Client: The target is the flagellar protein FliL from Acidithiobacillus: MVLKKYKWWGLAVILLLLVSAGGWWWLTSPHDAAGKDPAVASEIPLPTFTLSVSSENGMTEYLVLGMTVVVKGRAELPKGWLIKQNPEIKAAILSSLLNLSDIKKINNSALIRREVRSAVSMDMAHILPHGYQVVHVYITKLLVQ

The starting design is a 63-residue minibinder: SIQERRDIRNFQLFMEARRDILAEGGGAAAAAALADLHEQFVRFMQEVRRQNPELYRRFAAAA

Backbone model:
């Protein structure tokens, strides 16, 4: 019966999809992590930053940068703190980004990403309340316009 | 053309951003970042398709 082989292929595909989607999602799901790790992760979406950069020929280009900062602490970061500190977070990060000389040369995007992540991590570590630390900075937008 | 060079550079930036997020491992924050990046990438590709269909076909083949 030819259907035996195609049923086997269908099962293999379904099994592969279940393993990749279900296993990945379930193993990394915070459902089990709620009982394992007392540390609570909070996500801080940063406003979009637009920086003027110069090309080699003197043409002005604009670098559009979007980021999300992940922090860890004993409790979720209070919403009131985020709202109150938003202007200071924005100002500190913008100042640090403007001081990065390498960001003006967008020839090495890996270096730019590394320097931006480092600067943002340092700024956030300085601003965050006691008991919170930066876990990671995800660059969610990096475009030239 | 200047716009074509800019589109090629931005395509590379999208691919690198995706690679960076995947390299950091899984979790809800990584998944959210990938979804956000994917949404931006789709919009970028739609605009490239409208303005430069030949370049779009190159990007689609490479992605």
């Amino acid at each position: 019966m030819v259907l035996k082989k195609y049923k086997w292929w269908g099962l293999a595909v379904i099994l592969l999809l279940l393993v990749s989607a279900g296993g990945w999602w379930w193993l990394t799901s915070p459902h089990d992590a709620a009982g394992k790790d007392p540390a609570v992760a909070s996500e801080i979406p940063l406003p979009t930053f637009t920086l003027s950069v110069s090309s080699e020929n003197g043409m002005t280009e604009y670098l559009v940068l979007g980021m999300t900062v992940v922090v860890k602490g004993r409790a979720e970061l209070p919403k009131g703190w985020l709202i109150k500190q938003n202007p200071e977070i924005k100002a500190a990060i913008l100042s640090s980004l403007l001081n990065l000389s390498d960001i003006k040369k967008i020839n090495n995007s890996a270096l730019i990403r590394r320097e931006v992540r480092s600067a943002v991590s340092m700024d956030m570590a300085h601003i965050l309340p006691h008991g919170y630390q930066v876990v990671h900075v995800y660059i969610t937008k990096l475009l030239v316009q | 053309s200047i716009q074509e060079r800019r589109d090629i550079r931005n395509f590379q930036l999208f691919m690198e951003a995706r690679r960076d997020i995947l390299a950091e491992g899984g979790g809800a924050a990584a998944a959210a970042a990938l979804a956000d990046l994917h949404e931006q990438f789709v919009r970028f590709m739609q605009e490239v398709r409208r303005q430069n269909p030949e370049l779009y076909r190159r990007f689609a083949a490479a992605a």

How does it sit on the target?

Consultant: This helical binder has no reliable placement on FliL. All structures and binding effects discussed here are inferred by computation, not observed.

Client: What do A29R and A30Y do in the binder's second helix?

Consultant: Neither alanine has a defined partner, and the design ranks lower. It still lacks a settled position, so contacts cannot explain why. The start remains our template, the best design so far.

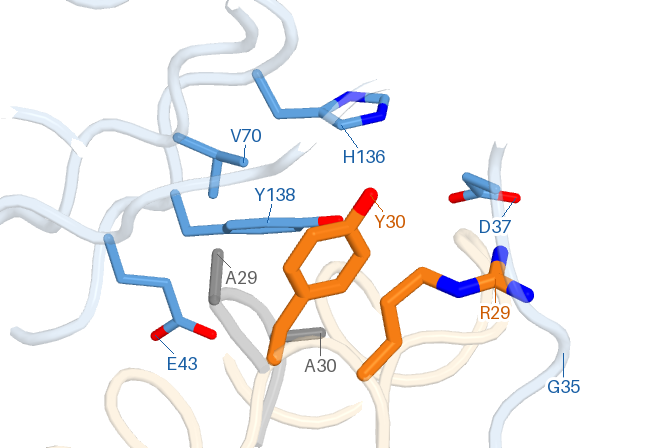
A29R and A30Y are overlaid near target Glu43, Val70 and Tyr138, with old side chains gray, new ones orange and target residues blue. In every panel, a dashed line is a polar contact in that particular model; some don't hold up in repeat predictions, and the text doesn't count them.

Client: And A32R, in the same helix?

Consultant: Ala32 has no assignable contacts either. Predicted binding is much stronger. Arg32 lies against target Glu43 and forms a salt bridge, which probably helps fix the binder's position. This becomes the template.

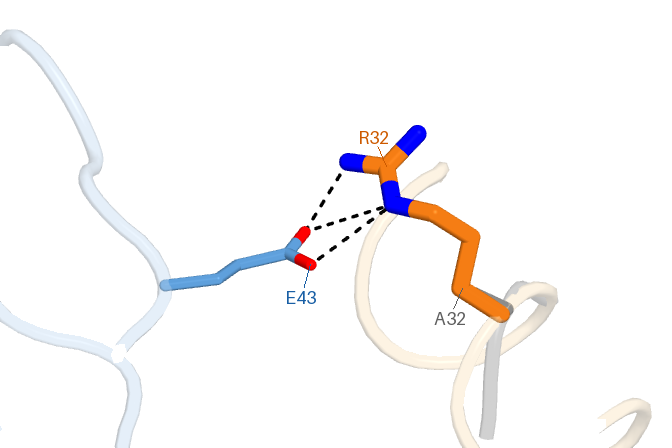
A32R is shown beside target Glu43.

Client: What about I21L with E24Y, in the first helix?

Consultant: Both original residues touch target Tyr138, and Glu24 hydrogen-bonds to target His136. The design ranks far lower. Leu21 retains its contact, but Tyr24 moves to target Arg117 and the binder shifts. Losing the histidine bond may contribute.

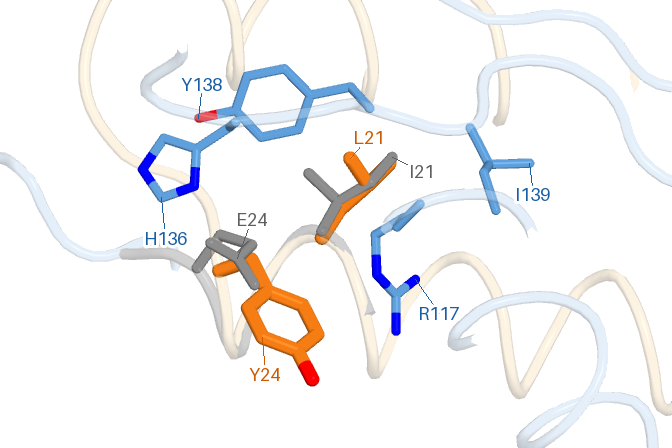
I21L and E24Y are overlaid near target Arg117, His136 and Tyr138.

Client: How do N10Y and D20E fare?

Consultant: In the first helix, Asn10 hydrogen-bonds to the backbone of target Val144, while Asp20 pairs with target Arg113 and Arg117. The replacements are predicted to be very damaging. No dependable placement remains, perhaps because these polar contacts need short side chains.

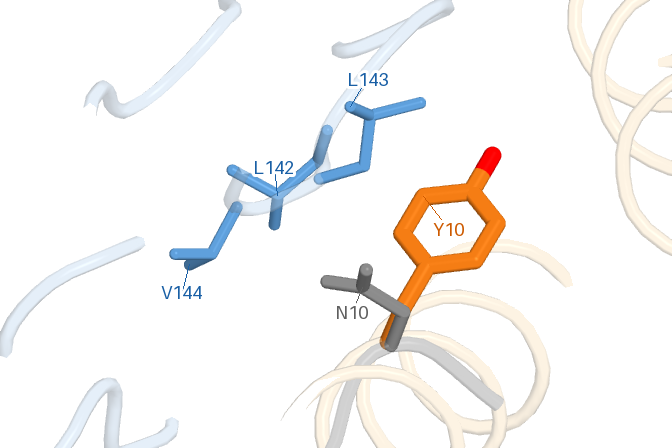
N10Y is laid onto the template's pose beside target Leu143 and Val144.

Client: And N10V with A29Q?

Consultant: Asn10 supplies that backbone bond, and Ala29 rests against target Glu43 and Val70. Predicted binding is much weaker, with no clear docking position. Valine's side chain cannot hydrogen-bond and glutamine may crowd its neighbours, so either could be responsible.

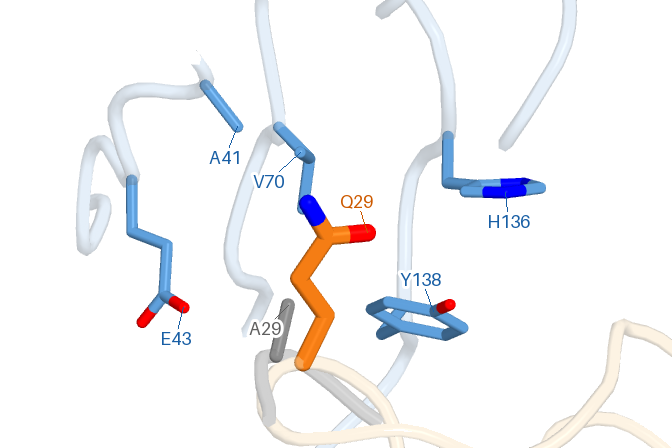
A29Q is laid onto the template's pose near target Glu43 and Val70.

Client: What does L13N do alone?

Consultant: Leu13, in the first helix, leans on target Leu142. The design ranks lower. Asn13 keeps that contact and hydrogen-bonds to target Ser109, which apparently does not repay the loss of hydrophobic surface here.

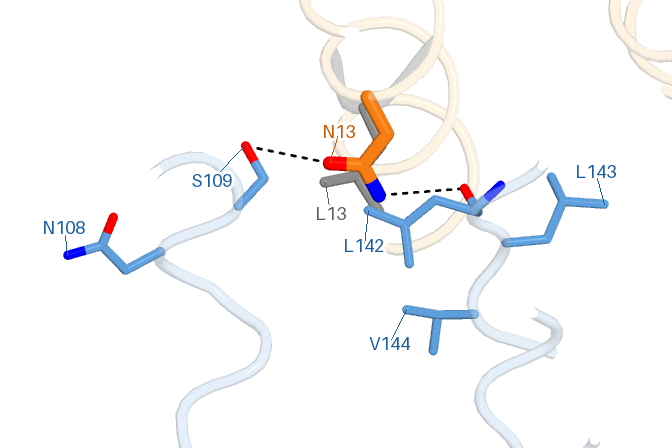
L13N is shown with target Ser109 and Leu142.

Client: What about N10M with E24Q?

Consultant: Asn10 and Glu24 bond to target Val144 and His136, respectively. This pair is predicted to impair binding greatly. Met10 touches target Leu143 and Gln24 bonds to the backbone of target Val137. Both original bonds disappear, as does binder Arg6's salt bridge to target Glu61, plausibly outweighing the gains.

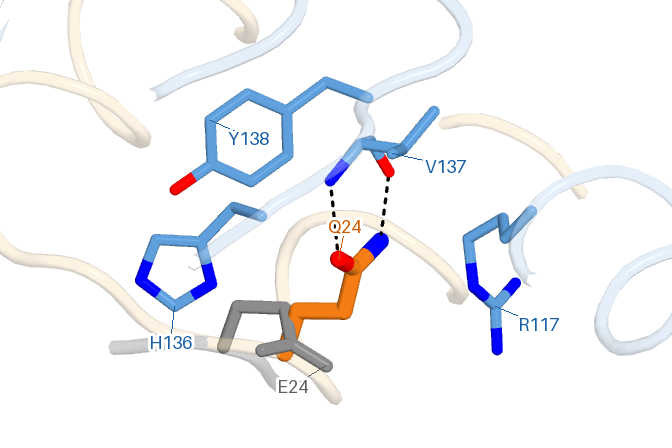
E24Q is shown with target His136, Val137 and Tyr138.

Client: And A17L with A30G?

Consultant: Ala17, in the first helix, only grazes target Ile139, as Ala30 does target Tyr138. Predicted binding is stronger, and both replacements enter the template. Leu17 nestles against target Ile139, Lys141 and Leu142, while the backbones of binder Gly30 and Gly25 hydrogen-bond to Tyr138. Leucine may fill a hollow while glycine allows a closer approach, but their contributions are not separated.

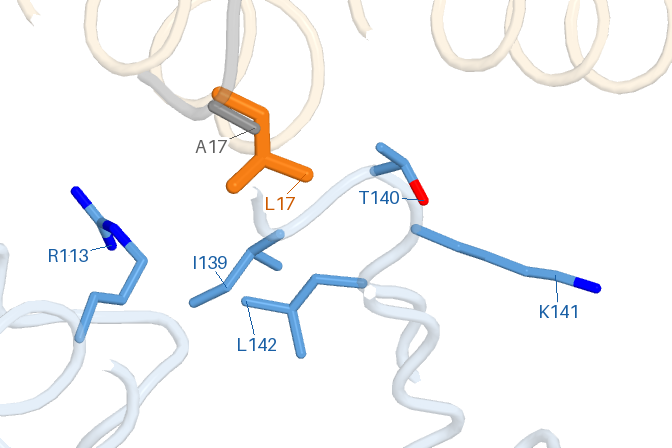
A17L is shown among target Ile139, Lys141 and Leu142.

Client: What happens with G26Y and A29Y?

Consultant: Gly26, in the binder's loop, skims target His136 and Tyr138, and Ala29 touches target Val70. The design ranks much lower. Tyr26 meets target Val135 and Tyr138, and Tyr29 bonds to the backbone of target Ala41. The binder shifts and its Glu24 leaves Tyr138, suggesting that the rings are too bulky for the earlier fit.

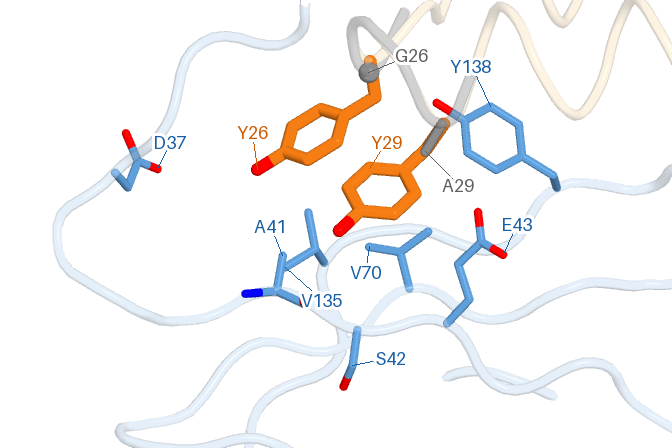
G26Y and A29Y are overlaid near target Ala41, Val70, Val135 and Tyr138.

Client: And I2R, at the beginning of the first helix?

Consultant: Ile2 lies against target Met59. The replacement is predicted to be tolerated, with essentially no change, so the template stays. Arginine's hydrocarbon stem probably serves the same role against Met59, although binder Arg6 loses its bridge to target Glu61.

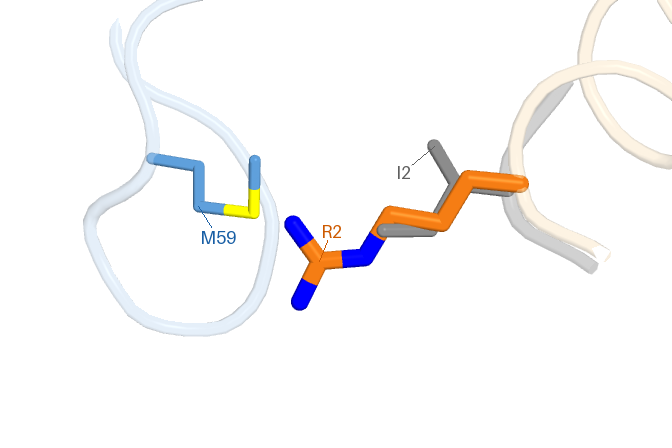
I2R is shown beside target Met59.

Client: How about G26S with R32Y?

Consultant: Gly26 makes only glancing contacts, while Arg32 pairs with target Glu43. Predicted binding is far weaker. Ser26 finds no lasting partner, and Tyr32 touches target Glu43 and Thr68 without a salt bridge. Lost charge pairing or reduced loop flexibility could explain it.

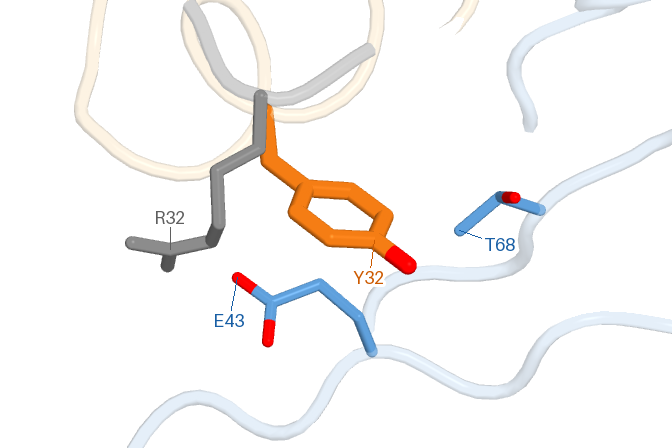
R32Y is shown with target Glu43 and Thr68.

Client: What about I2T and E24D?

Consultant: Ile2 touches target Met59, and Glu24 touches target His136 and Tyr138. The design ranks about level, leaving the template unchanged. Thr2 lets go of Met59, suggesting that contact is dispensable, while the shorter Asp24 preserves the hydrogen bond to His136.

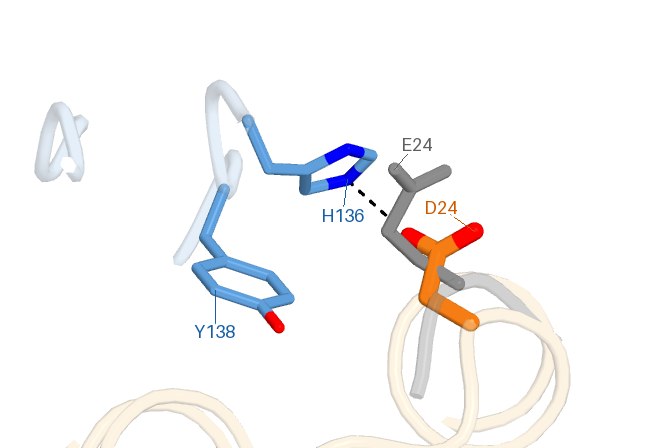
E24D is shown with target His136 and Tyr138.

Client: And N10F with I21V?

Consultant: Asn10 contacts target Leu143 and bonds to Val144, while Ile21 rests on target Tyr138. The pair is predicted to be severely damaging, and the binder's placement becomes uncertain. Phenylalanine cannot supply asparagine's bond, though the smaller valine may also matter.

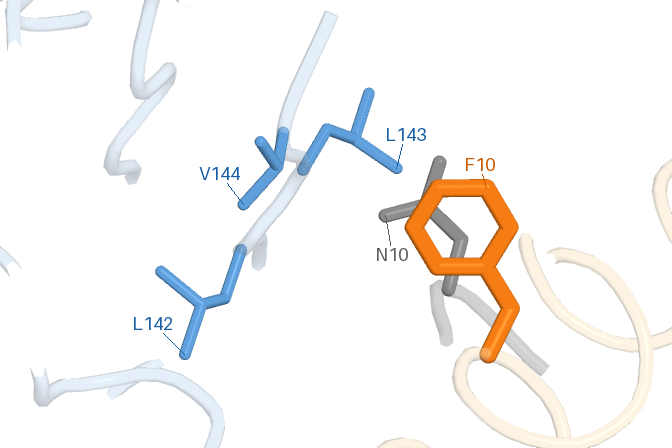
N10F is shown near target Leu142, Leu143 and Val144.

Client: What do E24D and G30A do together?

Consultant: Glu24 bonds to target His136, and Gly30's backbone to target Tyr138. Predicted binding is about the same, so the template holds. The binder shifts, Asp24 merely touches His136, and both backbone bonds to Tyr138 vanish. These hydrogen bonds therefore seem nonessential here.

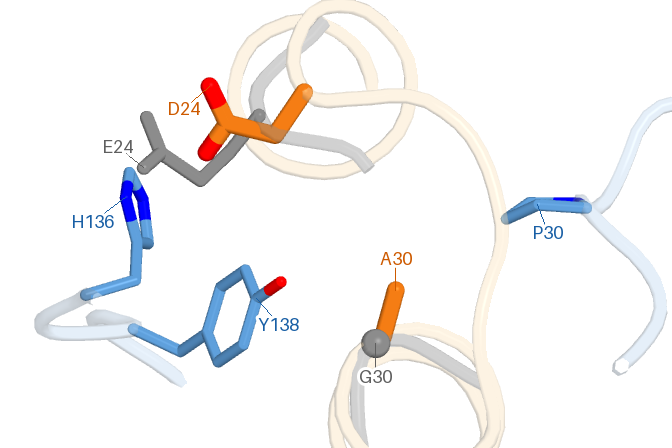
E24D and G30A are overlaid near target Pro30, His136 and Tyr138.

Client: And L17E with L37E?

Consultant: Leu17 sits against target Ile139, Lys141 and Leu142, and Leu37, in the second helix, against target Thr140. This design ranks far lower. In a shifted pose, Glu17 pairs with target Arg113 and Arg117, while Glu37 has no stable contact. The new salt bridges seemingly cannot replace hydrophobic packing.

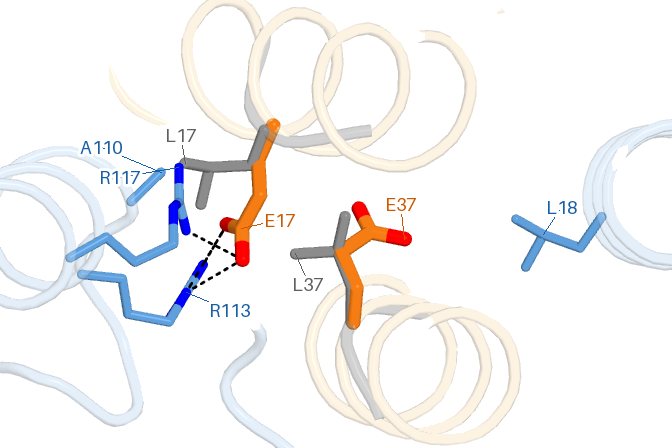
L17E and L37E are overlaid near target Arg113 and Arg117.

Client: What about L37D with V42F?

Consultant: Leu37 touches target Thr140, while Val42, further along that helix, has no regular target partner. The replacements are predicted to impair binding. Asp37 still meets Thr140 and Phe42 stays unengaged, so the contacts leave this unexplained.

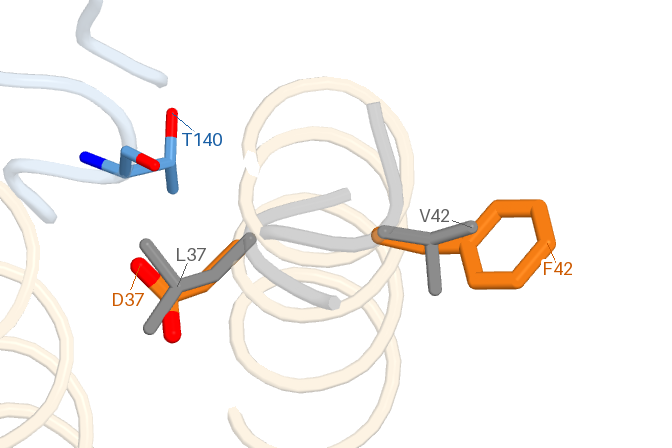
L37D and V42F are shown with target Thr140.

Client: How do E16Q and L17D fare?

Consultant: Glu16 forms a salt bridge with target Arg113, and Leu17 covers the patch around target Ile139. Predicted binding is much weaker, and no trustworthy pose emerges. Removing a charge pair while putting an acid against nonpolar groups is a likely cause.

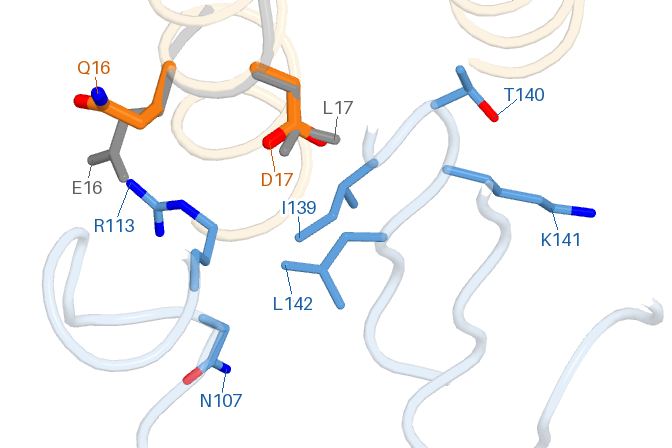
E16Q and L17D are laid onto the template's pose near target Arg113, Ile139 and Leu142.

Client: And I2R together with L13N?

Consultant: Ile2 touches target Met59, and Leu13 now touches target Asn107 and Leu142. The combination is predicted to be advantageous and becomes the template. Arg2 stays on Met59, while Asn13 hydrogen-bonds to Asn107 and the backbone of Leu142. Binder Arg9 also reaches Asn107, and binder Gln40 bonds to the backbone of target Thr140.

Since I2R alone is neutral, Asn13 appears to make the difference in this setting. L13N ranks lower on the earlier template, where it bonds to target Ser109 instead, so its value probably depends on the surrounding binder sequence.

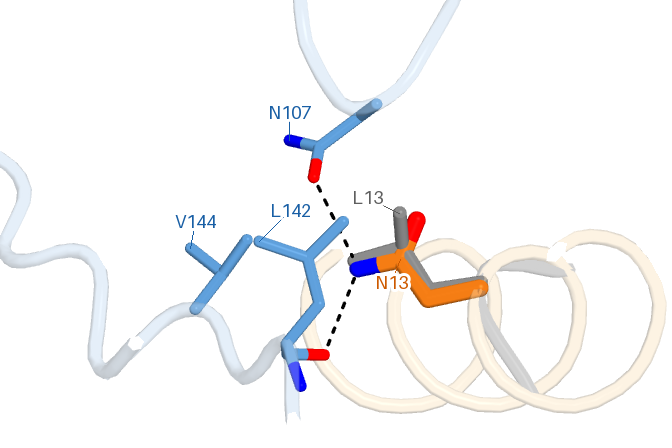
L13N is overlaid near target Asn107, Leu142 and Val144.

Client: What about A28I with R32H?

Consultant: Ala28, in the second helix, has no persistent contact, and Arg32 bridges to target Glu43. The ranking hardly changes, and neither replacement is kept. Ile28 brushes Glu43, while His32 lies against it and forms a hydrogen bond that may substitute for the salt bridge.

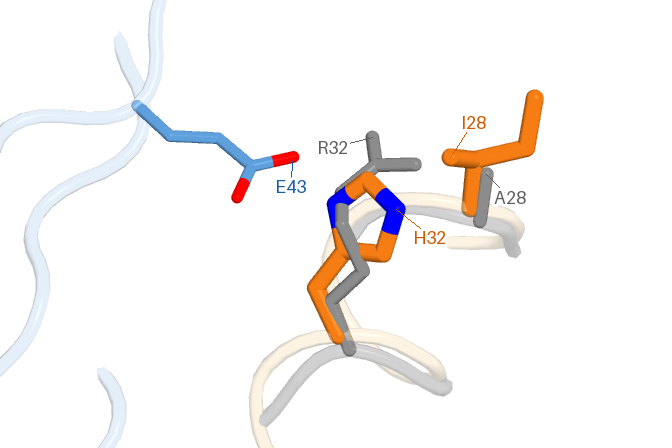
A28I and R32H are shown beside target Glu43.

Client: Which design ranks highest overall?

Consultant: The one carrying I2R, L13N, A17L, A30G and A32R: SRQERRDIRNFQNFMELRRDILAEGGGAAGARALADLHEQFVRFMQEVRRQNPELYRRFAAAA

Its predicted binding is far stronger than the start's, and its interface is modelled with confidence.

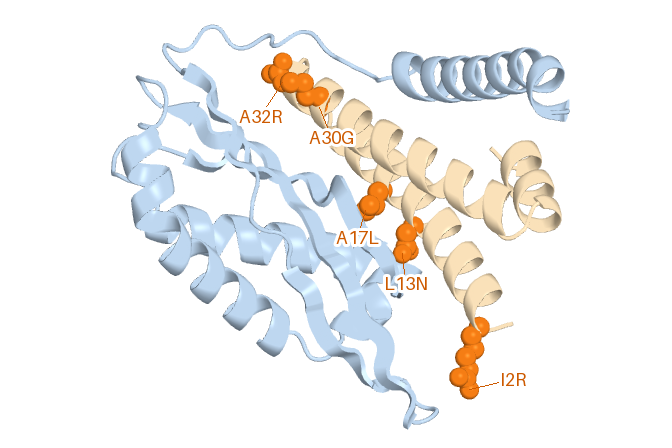
The final complex shows the target in pale blue and the binder in pale orange, with side chains that differ from the start as orange spheres.

Client: What does this target want from a binder?

Consultant: The predictions favor a first helix that follows the target's strand residues from His136 to Gln145. On the binder, that means Asn10 and, in suitable surroundings, Asn13 for bonds to the target backbone, with hydrophobic Phe14, Leu17 and Ile21 for packing. Acidic Glu16 and Asp20 meet the target's Arg113 and Arg117 patch, and either acid suits position 24.

In the second helix, position 32 favors a polar partner for target Glu43, with arginine best supported and histidine apparently tolerated. Small residues suit binder positions 26, 29 and 30, while position 2 is permissive.

The predictions argue against replacing Asn10, putting acids at 17 or 37, adding bulk at 26 or 29, or using tyrosine at 24 or 32. Those warnings come from paired replacements, so the cost of each alone remains uncertain.